Client: My target is glutathione synthase from Chryseobacterium. The site mixes charged groups, mostly acidic, with nonpolar side chains. How can a nanobody cover it when stripping water from charges costs energy?

Target sequence: MAQVNFNEDDFIRTEDGNYEIEYTINEIGLGSNLIVERKQADGNYEVVTAEITRKDDSVFIVWSEPFNGRLIFEK

Starting nanobody: QLQLVESGGGLVQAGGSMRLSCAASRNSDFRYMGWHRQAPGKQRELVAKIVLGSIYYADSVKGRFTISRDNTKNTVYLQMNSLKVEDTAVYYCAARLFDDSDMYWGQGTQVTVSS

Predicted structure:
Amino acid sequence: MAQVNFNEDDFIRTEDGNYEIEYTINEIGLGSNLIVERKQADGNYEVVTAEITRKDDSVFIVWSEPFNGRLIFEK
Amino acid sequence: QLQLVESGGGLVQAGGSMRLSCAASRNSDFRYMGWHRQAPGKQRELVAKIVLGSIYYADSVKGRFTISRDNTKNTVYLQMNSLKVEDTAVYYCAARLFDDSDMYWGQGTQVTVSS
Repeated sequence: MAQVNFNEDDFIRTEDGNYEIEYTINEIGLGSNLIVERKQADGNYEVVTAEITRKDDSVFIVWSEPFNGRLIFEK
Repeated sequence: QLQLVESGGGLVQAGGSMRLSCAASRNSDFRYMGWHRQAPGKQRELVAKIVLGSIYYADSVKGRFTISRDNTKNTVYLQMNSLKVEDTAVYYCAARLFDDSDMYWGQGTQVTVSS
């Protein structure tokens, strides 16, 4: 299992008022076993049930607001 | 050792235009490049950003400002048109690498818009 950190500034606001962060398959592989975690104030991580959408060679993590966290994935 | 250097700020009359540049000290694969600003007595706010090729503008500047990157990917620009006194601020370049949790910041460049 591998991981990559993301920052709330990495999110882009969508037309429907949500926020998304894009990853390519070159960055994370096929993205079939993704776990999204939000970083809490105490430095611990909690799993969140973010929406995962796919388009072309990209995977999008969709949430109602930006947050600091990490993506856990299989290469 | 990565450094970001802003340039292009100064004094401009309201309604005028100005272009800011930010150069990275070395060729890097930036996931995030953007511009923030801080007006006197206010918190730093996002102006515009490019994240993996997607572009976002704050509502206050949309239609007036344009962010872009050059072909080398080491320089990001902010073209500011139809400037208002409210755009007066220190403008900071910011960048982040793919797997870096920390943002790199430039020293800032002053933009002053006079009426």

Consultant: That depends on what each buried group gets in return. All structures and binding outcomes here are computed, with no experimental backing. Numbering is sequential along each chain, without an antibody scheme.

In the starting binder's CDR1 loop, Arg31 forms a salt bridge with target Glu27, hydrogen-bonds to the backbone of target Glu22 and rests against target Tyr23. In CDR2, Lys49 hydrogen-bonds to the target backbone at Asp9 and Phe11. In CDR3, Arg96 pairs with target Asp10, and Phe98 lies against target Val4, Tyr23 and Glu27.

Client: If we mutate the binder's arginine 31 to histidine, leucine 52 to lysine, arginine 96 to lysine and phenylalanine 98 to methionine, do we lose affinity?

Consultant: Yes, predicted affinity falls, and no reliable pose emerges. Histidine is shorter than arginine and mostly neutral, so it may forfeit the bridge to target Glu27, but any of these mutations could contribute.

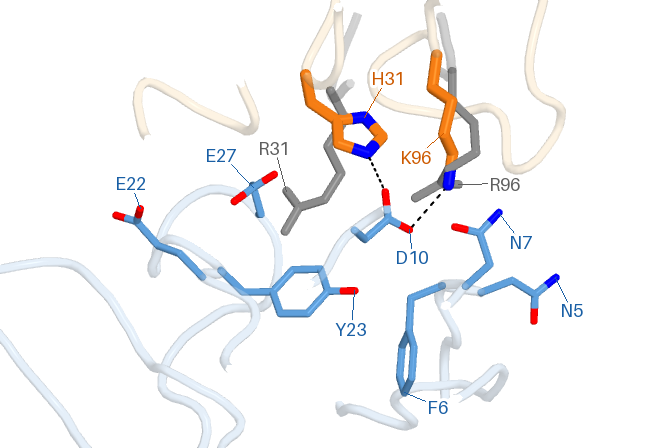
Arginine 96 to lysine and arginine 31 to histidine near target Asp10 and Glu27, with old side chains gray, new ones orange and target residues blue. Only one of the repeated predictions is pictured each time, with dashes for its possible hydrogen bonds; the text goes by what most predictions agree on, which may be fewer bonds.

Client: Gain, loss or no change from tyrosine 32 to alanine, tyrosine 56 to methionine, arginine 96 to isoleucine and serine 101 to threonine?

Consultant: A predicted loss, with the new contacts uncertain. Isoleucine cannot pair with target Asp10, and alanine lacks the ring that covers target Asp9. Either could matter.

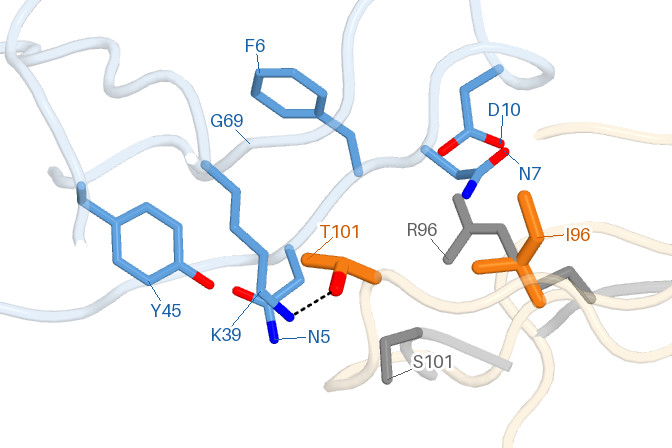
Arginine 96 to isoleucine and serine 101 to threonine, with target Asn5, Asn7 and Asp10.

Client: Is the variant with just arginine 31 to serine a stronger or weaker binder than the current lead?

Consultant: Weaker in the prediction, and it has no dependable pose. This isolates binder Arg31. Serine presumably lacks both the charge for target Glu27 and the reach for target Glu22 and Tyr23.

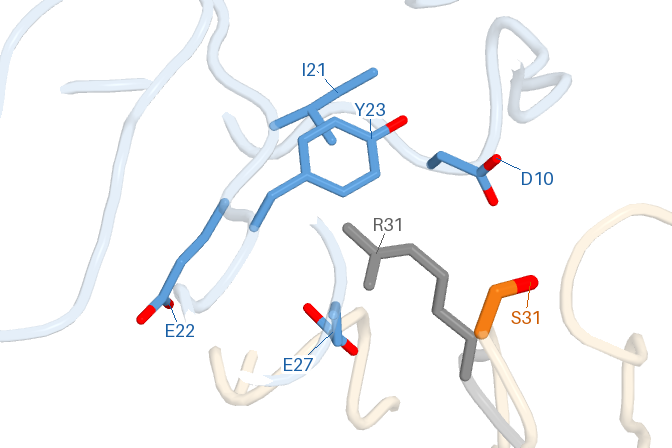
Arginine 31 to serine, with target Glu22, Tyr23 and Glu27.

Client: In the model, do tyrosine 32 to arginine, serine 54 to tryptophan, phenylalanine 98 to proline and serine 101 to threonine tighten or loosen the complex?

Consultant: They loosen the modelled complex, leaving its geometry unresolved. Proline removes the aromatic ring beside target Tyr23 and constrains CDR3, while tryptophan might crowd target Ile12.

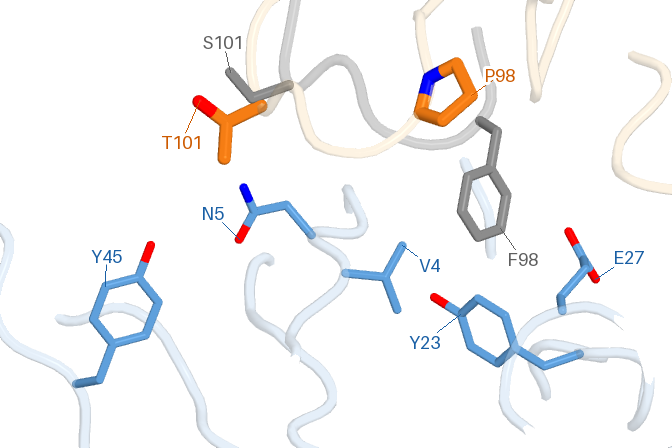
Serine 101 to threonine and phenylalanine 98 to proline, with target Val4, Asn5 and Tyr23.

Client: Would arginine 31 to threonine, tyrosine 32 to phenylalanine, valine 51 to isoleucine and phenylalanine 98 to methionine help or hurt?

Consultant: Hurt, the prediction says. The binder cannot be placed reliably. Several mutations are conservative, but threonine resembles serine, so losing binder Arg31 may be enough.

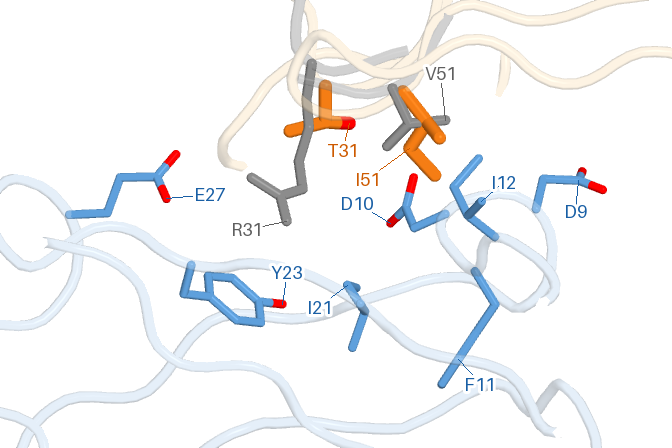
Valine 51 to isoleucine and arginine 31 to threonine, laid onto the lead's pose near target Ile12 and Glu27.

Client: Is the variant with phenylalanine 98 to isoleucine and aspartate 99 to glycine worse at binding?

Consultant: Yes, it is predicted to be worse, with no trustworthy pose. Both original residues touch target Val4, and branched isoleucine may substitute poorly for a flat ring, though its effect is not separated from glycine's.

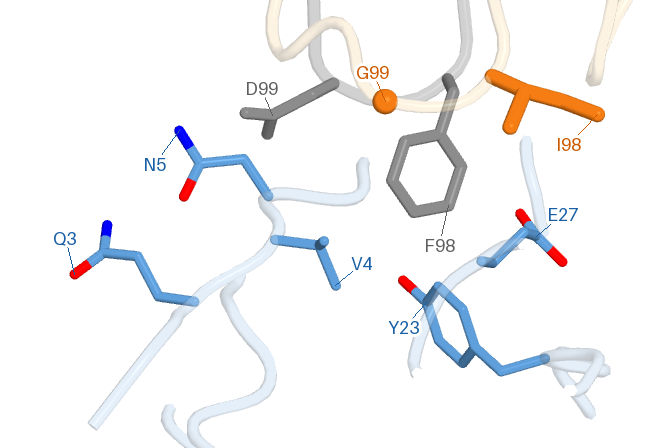
Phenylalanine 98 to isoleucine and aspartate 99 to glycine, with target Val4 and Tyr23.

Client: Do we lose affinity with arginine 31 to phenylalanine, lysine 49 to asparagine, serine 54 to tryptophan and tyrosine 56 to methionine?

Consultant: Yes, computed affinity falls. The new arrangement is unclear, but phenylalanine cannot form a salt bridge with target Glu27, and asparagine may not reach the target backbone as lysine does.

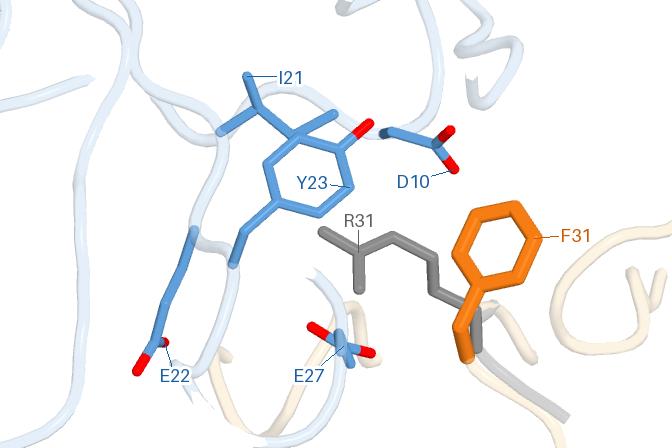
Arginine 31 to phenylalanine, laid onto the lead's pose near target Glu22 and Glu27.

Client: Gain, loss or no change from arginine 31 to phenylalanine with aspartate 99 to serine?

Consultant: A computed loss, again without a settled pose. A ring might lie against target Tyr23, but it cannot supply arginine's polar bonds. The starting design remains the current lead.

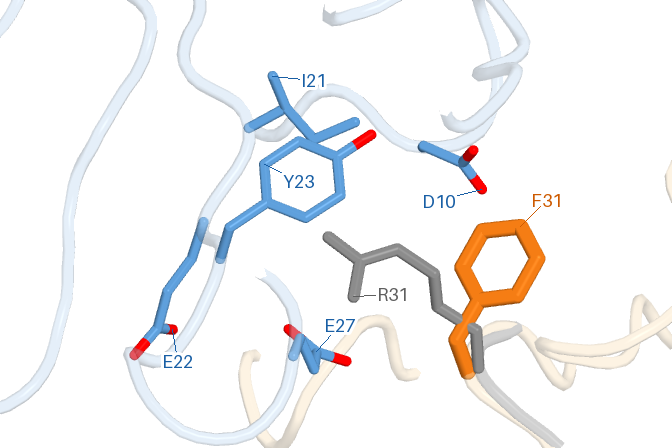
Arginine 31 to phenylalanine, overlaid on the lead's pose beside target Tyr23 and Glu27.

Client: Is the glycine 53 to arginine variant stronger or weaker?

Consultant: Stronger, as predicted, and it becomes the current lead. Glycine makes no lasting contact from this CDR2 position. Arginine forms salt bridges with target Glu22 and Asp57 and hydrogen-bonds to target Ser58. Its long, positive side chain apparently extends the interface onto an acidic patch.

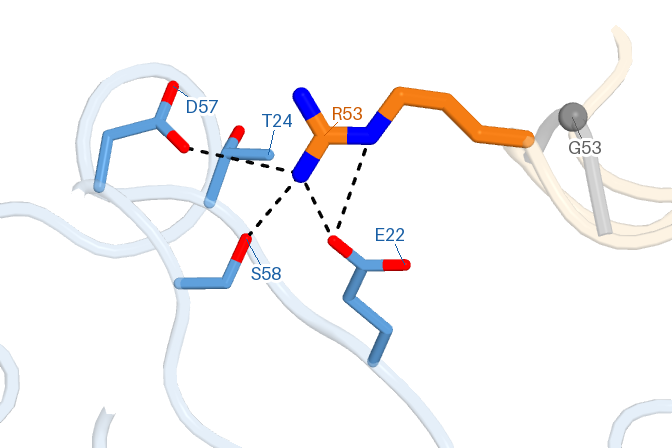
Glycine 53 to arginine, with target Glu22, Asp57 and Ser58.

Client: Do arginine 31 to serine, leucine 52 to aspartate, phenylalanine 98 to tyrosine and aspartate 99 to glutamate tighten or loosen the modelled complex?

Consultant: They loosen it greatly, and the model offers no credible pose. Besides sacrificing binder Arg31, the variant puts a negative charge where leucine touches target Glu22, which probably causes repulsion.

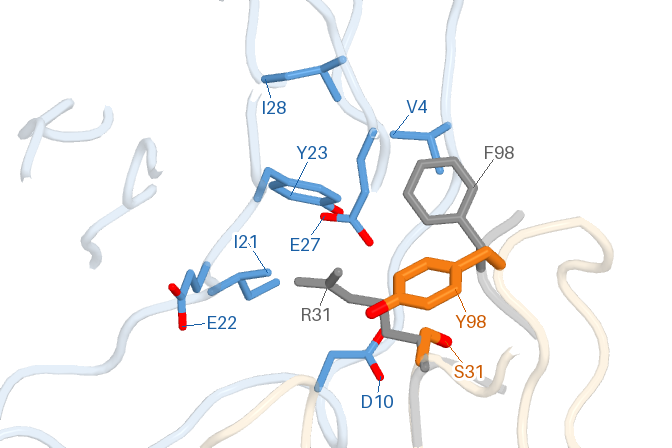
Arginine 31 to serine and phenylalanine 98 to tyrosine, laid onto the lead's pose near target Val4, Tyr23 and Glu27.

Client: Would serine 28 to threonine, arginine 53 to glycine, phenylalanine 98 to leucine and aspartate 99 to glycine help or hurt?

Consultant: They are predicted to hurt badly. Placement is uncertain, but giving up the bridges to target Glu22 and Asp57 along with the ring against target Val4 may weaken CDR2 and CDR3 together.

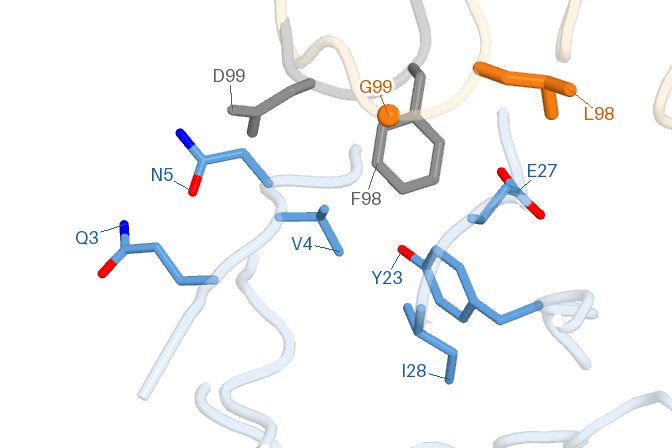
Phenylalanine 98 to leucine and aspartate 99 to glycine, with target Val4, Asn5 and Tyr23.

Client: Is binding worse with arginine 53 to glycine, leucine 97 to alanine, aspartate 99 to asparagine and methionine 103 to arginine?

Consultant: Yes, predicted binding is worse. Binder Gly53 loses the acidic patch, and binder Asn99 lets go of target Val4 and Asn5. New salt bridges, from binder Arg103 to target Asp9 and binder Arg31 to target Asp10, evidently fail to compensate.

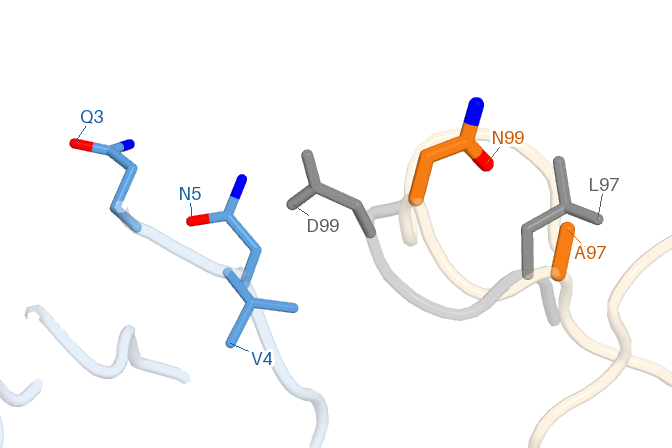
Aspartate 99 to asparagine and leucine 97 to alanine, with target Gln3, Val4 and Asn5.

Client: If we change only arginine 53 to leucine, do we lose affinity?

Consultant: Yes, expected affinity falls. Leucine still touches target Glu22 but makes none of arginine's polar bonds, and binder Arg96 loses contact with target Asn7. Nonpolar bulk seems insufficient here.

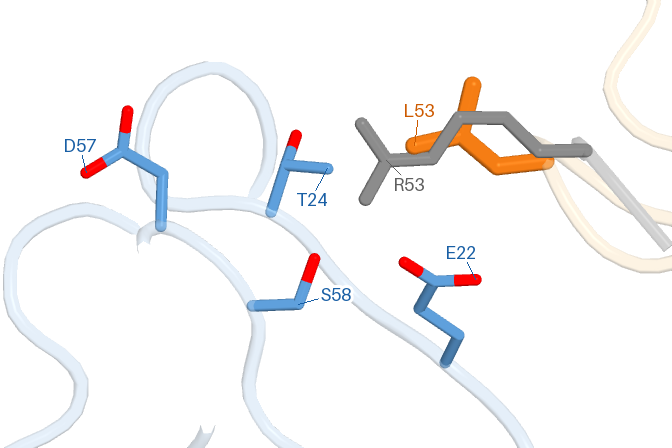
Arginine 53 to leucine, with target Glu22, Asp57 and Ser58.

Client: Gain, loss or no change from phenylalanine 98 to tyrosine with aspartate 99 to glycine?

Consultant: A predicted gain, so both enter the current lead. Local contacts don't explain it: tyrosine keeps only target Val4, and glycine merely grazes target Val4 and Asn5.

The benefit may lie elsewhere. Binder Leu52 now meets target Tyr23, binder Ser54 hydrogen-bonds to target Glu22, and binder Arg96 bridges to target Asp9. However, binder Val51 leaves target Ile12, and binder Met103 leaves target Asp9.

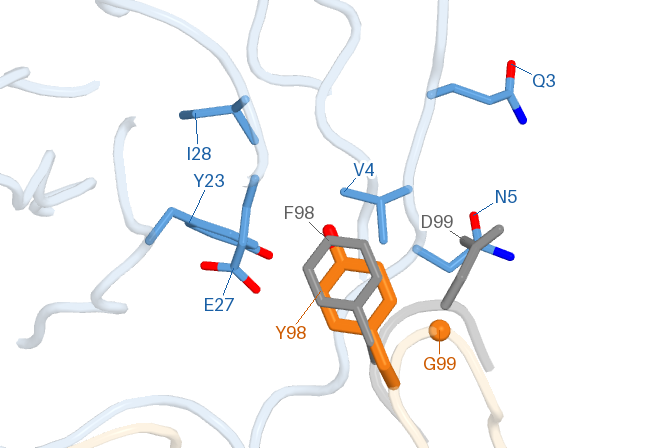
Phenylalanine 98 to tyrosine and aspartate 99 to glycine, with target Val4, Asn5 and Glu27.

Client: Is the variant with serine 54 to glycine, tyrosine 56 to glutamine, leucine 97 to valine and glycine 99 to aspartate stronger or weaker?

Consultant: Stronger in the model, making it the current lead. Binder Gln56 hydrogen-bonds to the backbone of target Arg13, whereas tyrosine only brushes target Ile12. Restored Asp99 regains target Val4 and the Asn5 backbone. Binder Gly54 gives up serine's hydrogen bond, and Val97 makes no stable contact.

The binder's Val51 and Met103 recover their lost contacts, while its Leu52 and Arg96 shed their recent ones. The backbone bonds plausibly help, but no mutation earns sole credit.

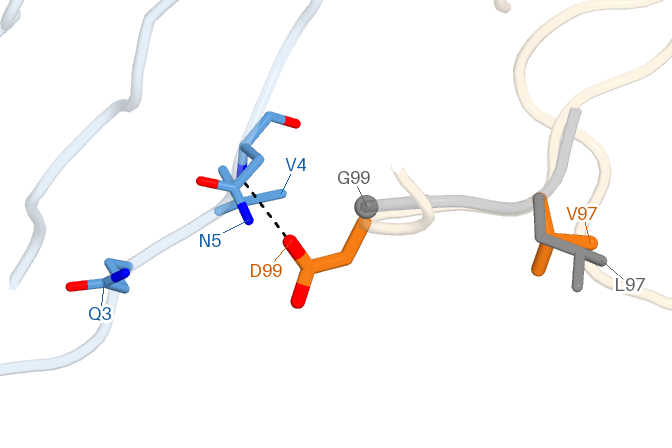
Glycine 99 to aspartate and leucine 97 to valine, with target Gln3, Val4 and Asn5.

Client: Does serine 101 to aspartate tighten or loosen the complex?

Consultant: Neither; modelled binding is about the same, and the lead keeps serine. Serine skims target Asn7 and aspartate skims target Asn5 and Asn7, suggesting that this CDR3 position is peripheral.

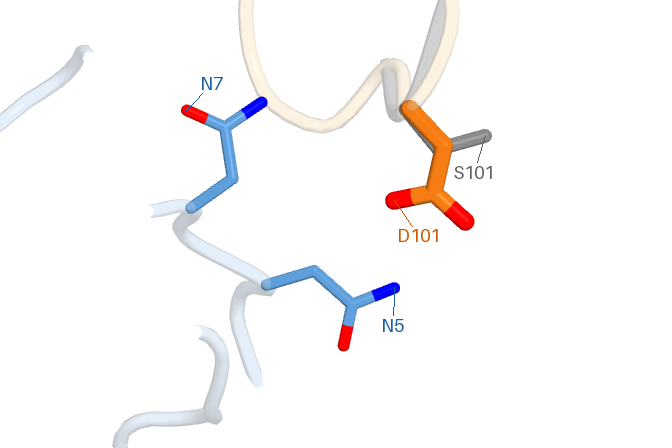
Serine 101 to aspartate, with target Asn5 and Asn7.

Client: Would glutamine 56 to arginine help or hurt?

Consultant: Hurt, by the prediction. The backbone hydrogen bond disappears, and the new arginine lies against target Arg13, where like charges probably repel. Even a largely acidic site has a positive spot.

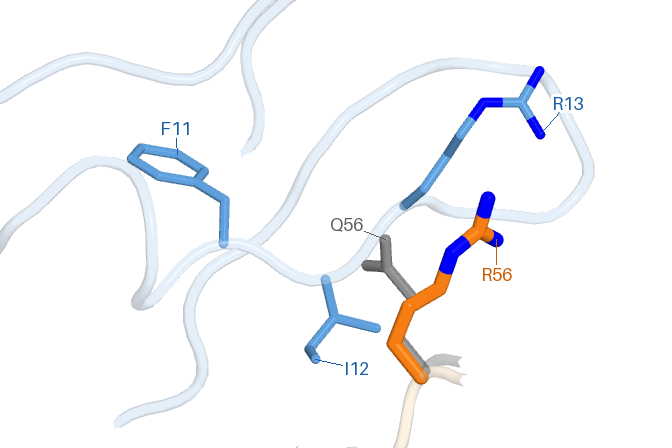
Glutamine 56 to arginine, with target Phe11, Ile12 and Arg13.

Client: Is the variant with arginine 53 to glycine and glycine 54 to serine worse at binding?

Consultant: Yes, worse as modelled. Serine settles against target Ile12, but arginine's bonds to target Glu22, Asp57 and Ser58 vanish, probably the main cost. Binder Lys62 also comes close to the like charge of target Arg13.

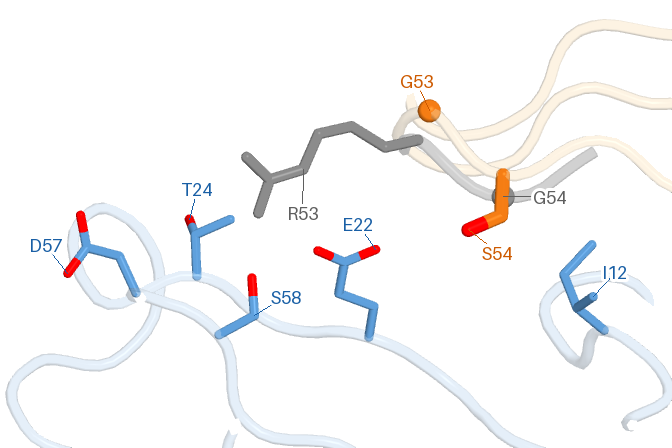
Arginine 53 to glycine and glycine 54 to serine, with target Ile12, Glu22 and Asp57.

Client: Do we lose affinity with valine 51 to tyrosine and isoleucine 55 to glutamate?

Consultant: Yes, predicted affinity falls sharply, with no convincing pose. Tyrosine may be too large for valine's place against target Asp10 and Ile12, and glutamate introduces charge near that nonpolar isoleucine.

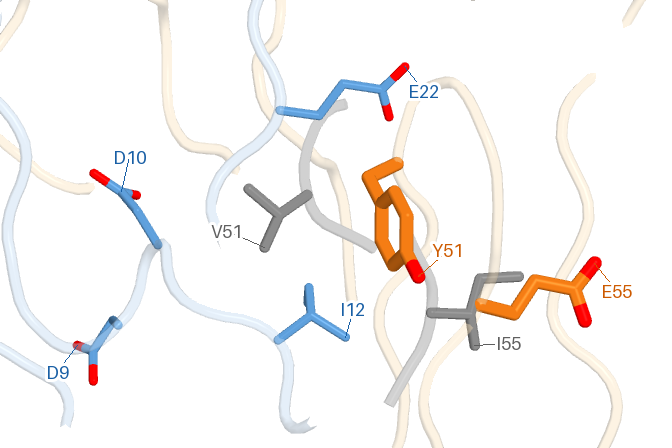
Valine 51 to tyrosine and isoleucine 55 to glutamate, with target Asp10, Ile12 and Glu22.

Client: Which design is best overall?

Consultant: The one carrying glycine 53 to arginine, serine 54 to glycine, tyrosine 56 to glutamine, leucine 97 to valine and phenylalanine 98 to tyrosine. Its predicted binding is far better than the starting design's, with moderate confidence in the interface.

Final sequence: QLQLVESGGGLVQAGGSMRLSCAASRNSDFRYMGWHRQAPGKQRELVAKIVLRGIQYADSVKGRFTISRDNTKNTVYLQMNSLKVEDTAVYYCAARVYDDSDMYWGQGTQVTVSS

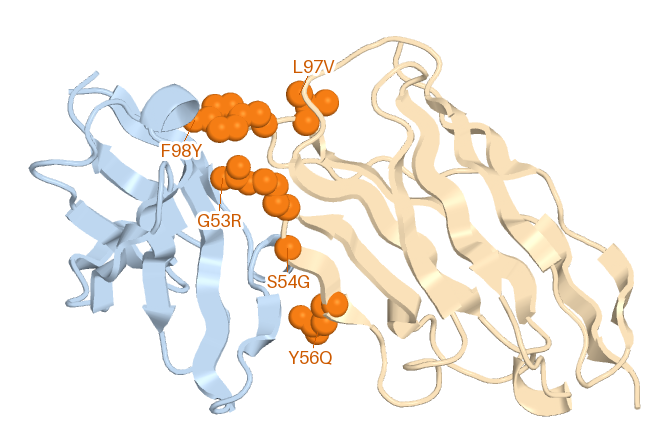
The final complex, with the target pale blue, the binder pale orange and side chains that differ from the start as orange spheres.

Client: What does this target want from a binder?

Consultant: The predictions favor long, positive side chains facing particular acids. The clearest cases are binder Arg31 at target Glu27 and binder Arg53 at target Glu22 and Asp57, each supported by single mutations. Binder Arg96 at target Asp10 fits that pattern, though it is never changed alone.

They also favor hydrogen bonds to the target backbone from binder Lys49, Gln56 and Asp99. For packing, the preferred binder has compact Val51, nonpolar Leu52, Tyr32 and Met103 against target Asp9, and an aromatic ring at its position 98 against target Val4. These preferences rest mostly on combined mutations and are less certain.

The predictions argue against replacing binder Arg31 or Arg53, or putting positive charge beside target Arg13. More tentatively, they discourage bulk at binder position 51, acids at 52 or 55, and loss of the aromatic ring at 98.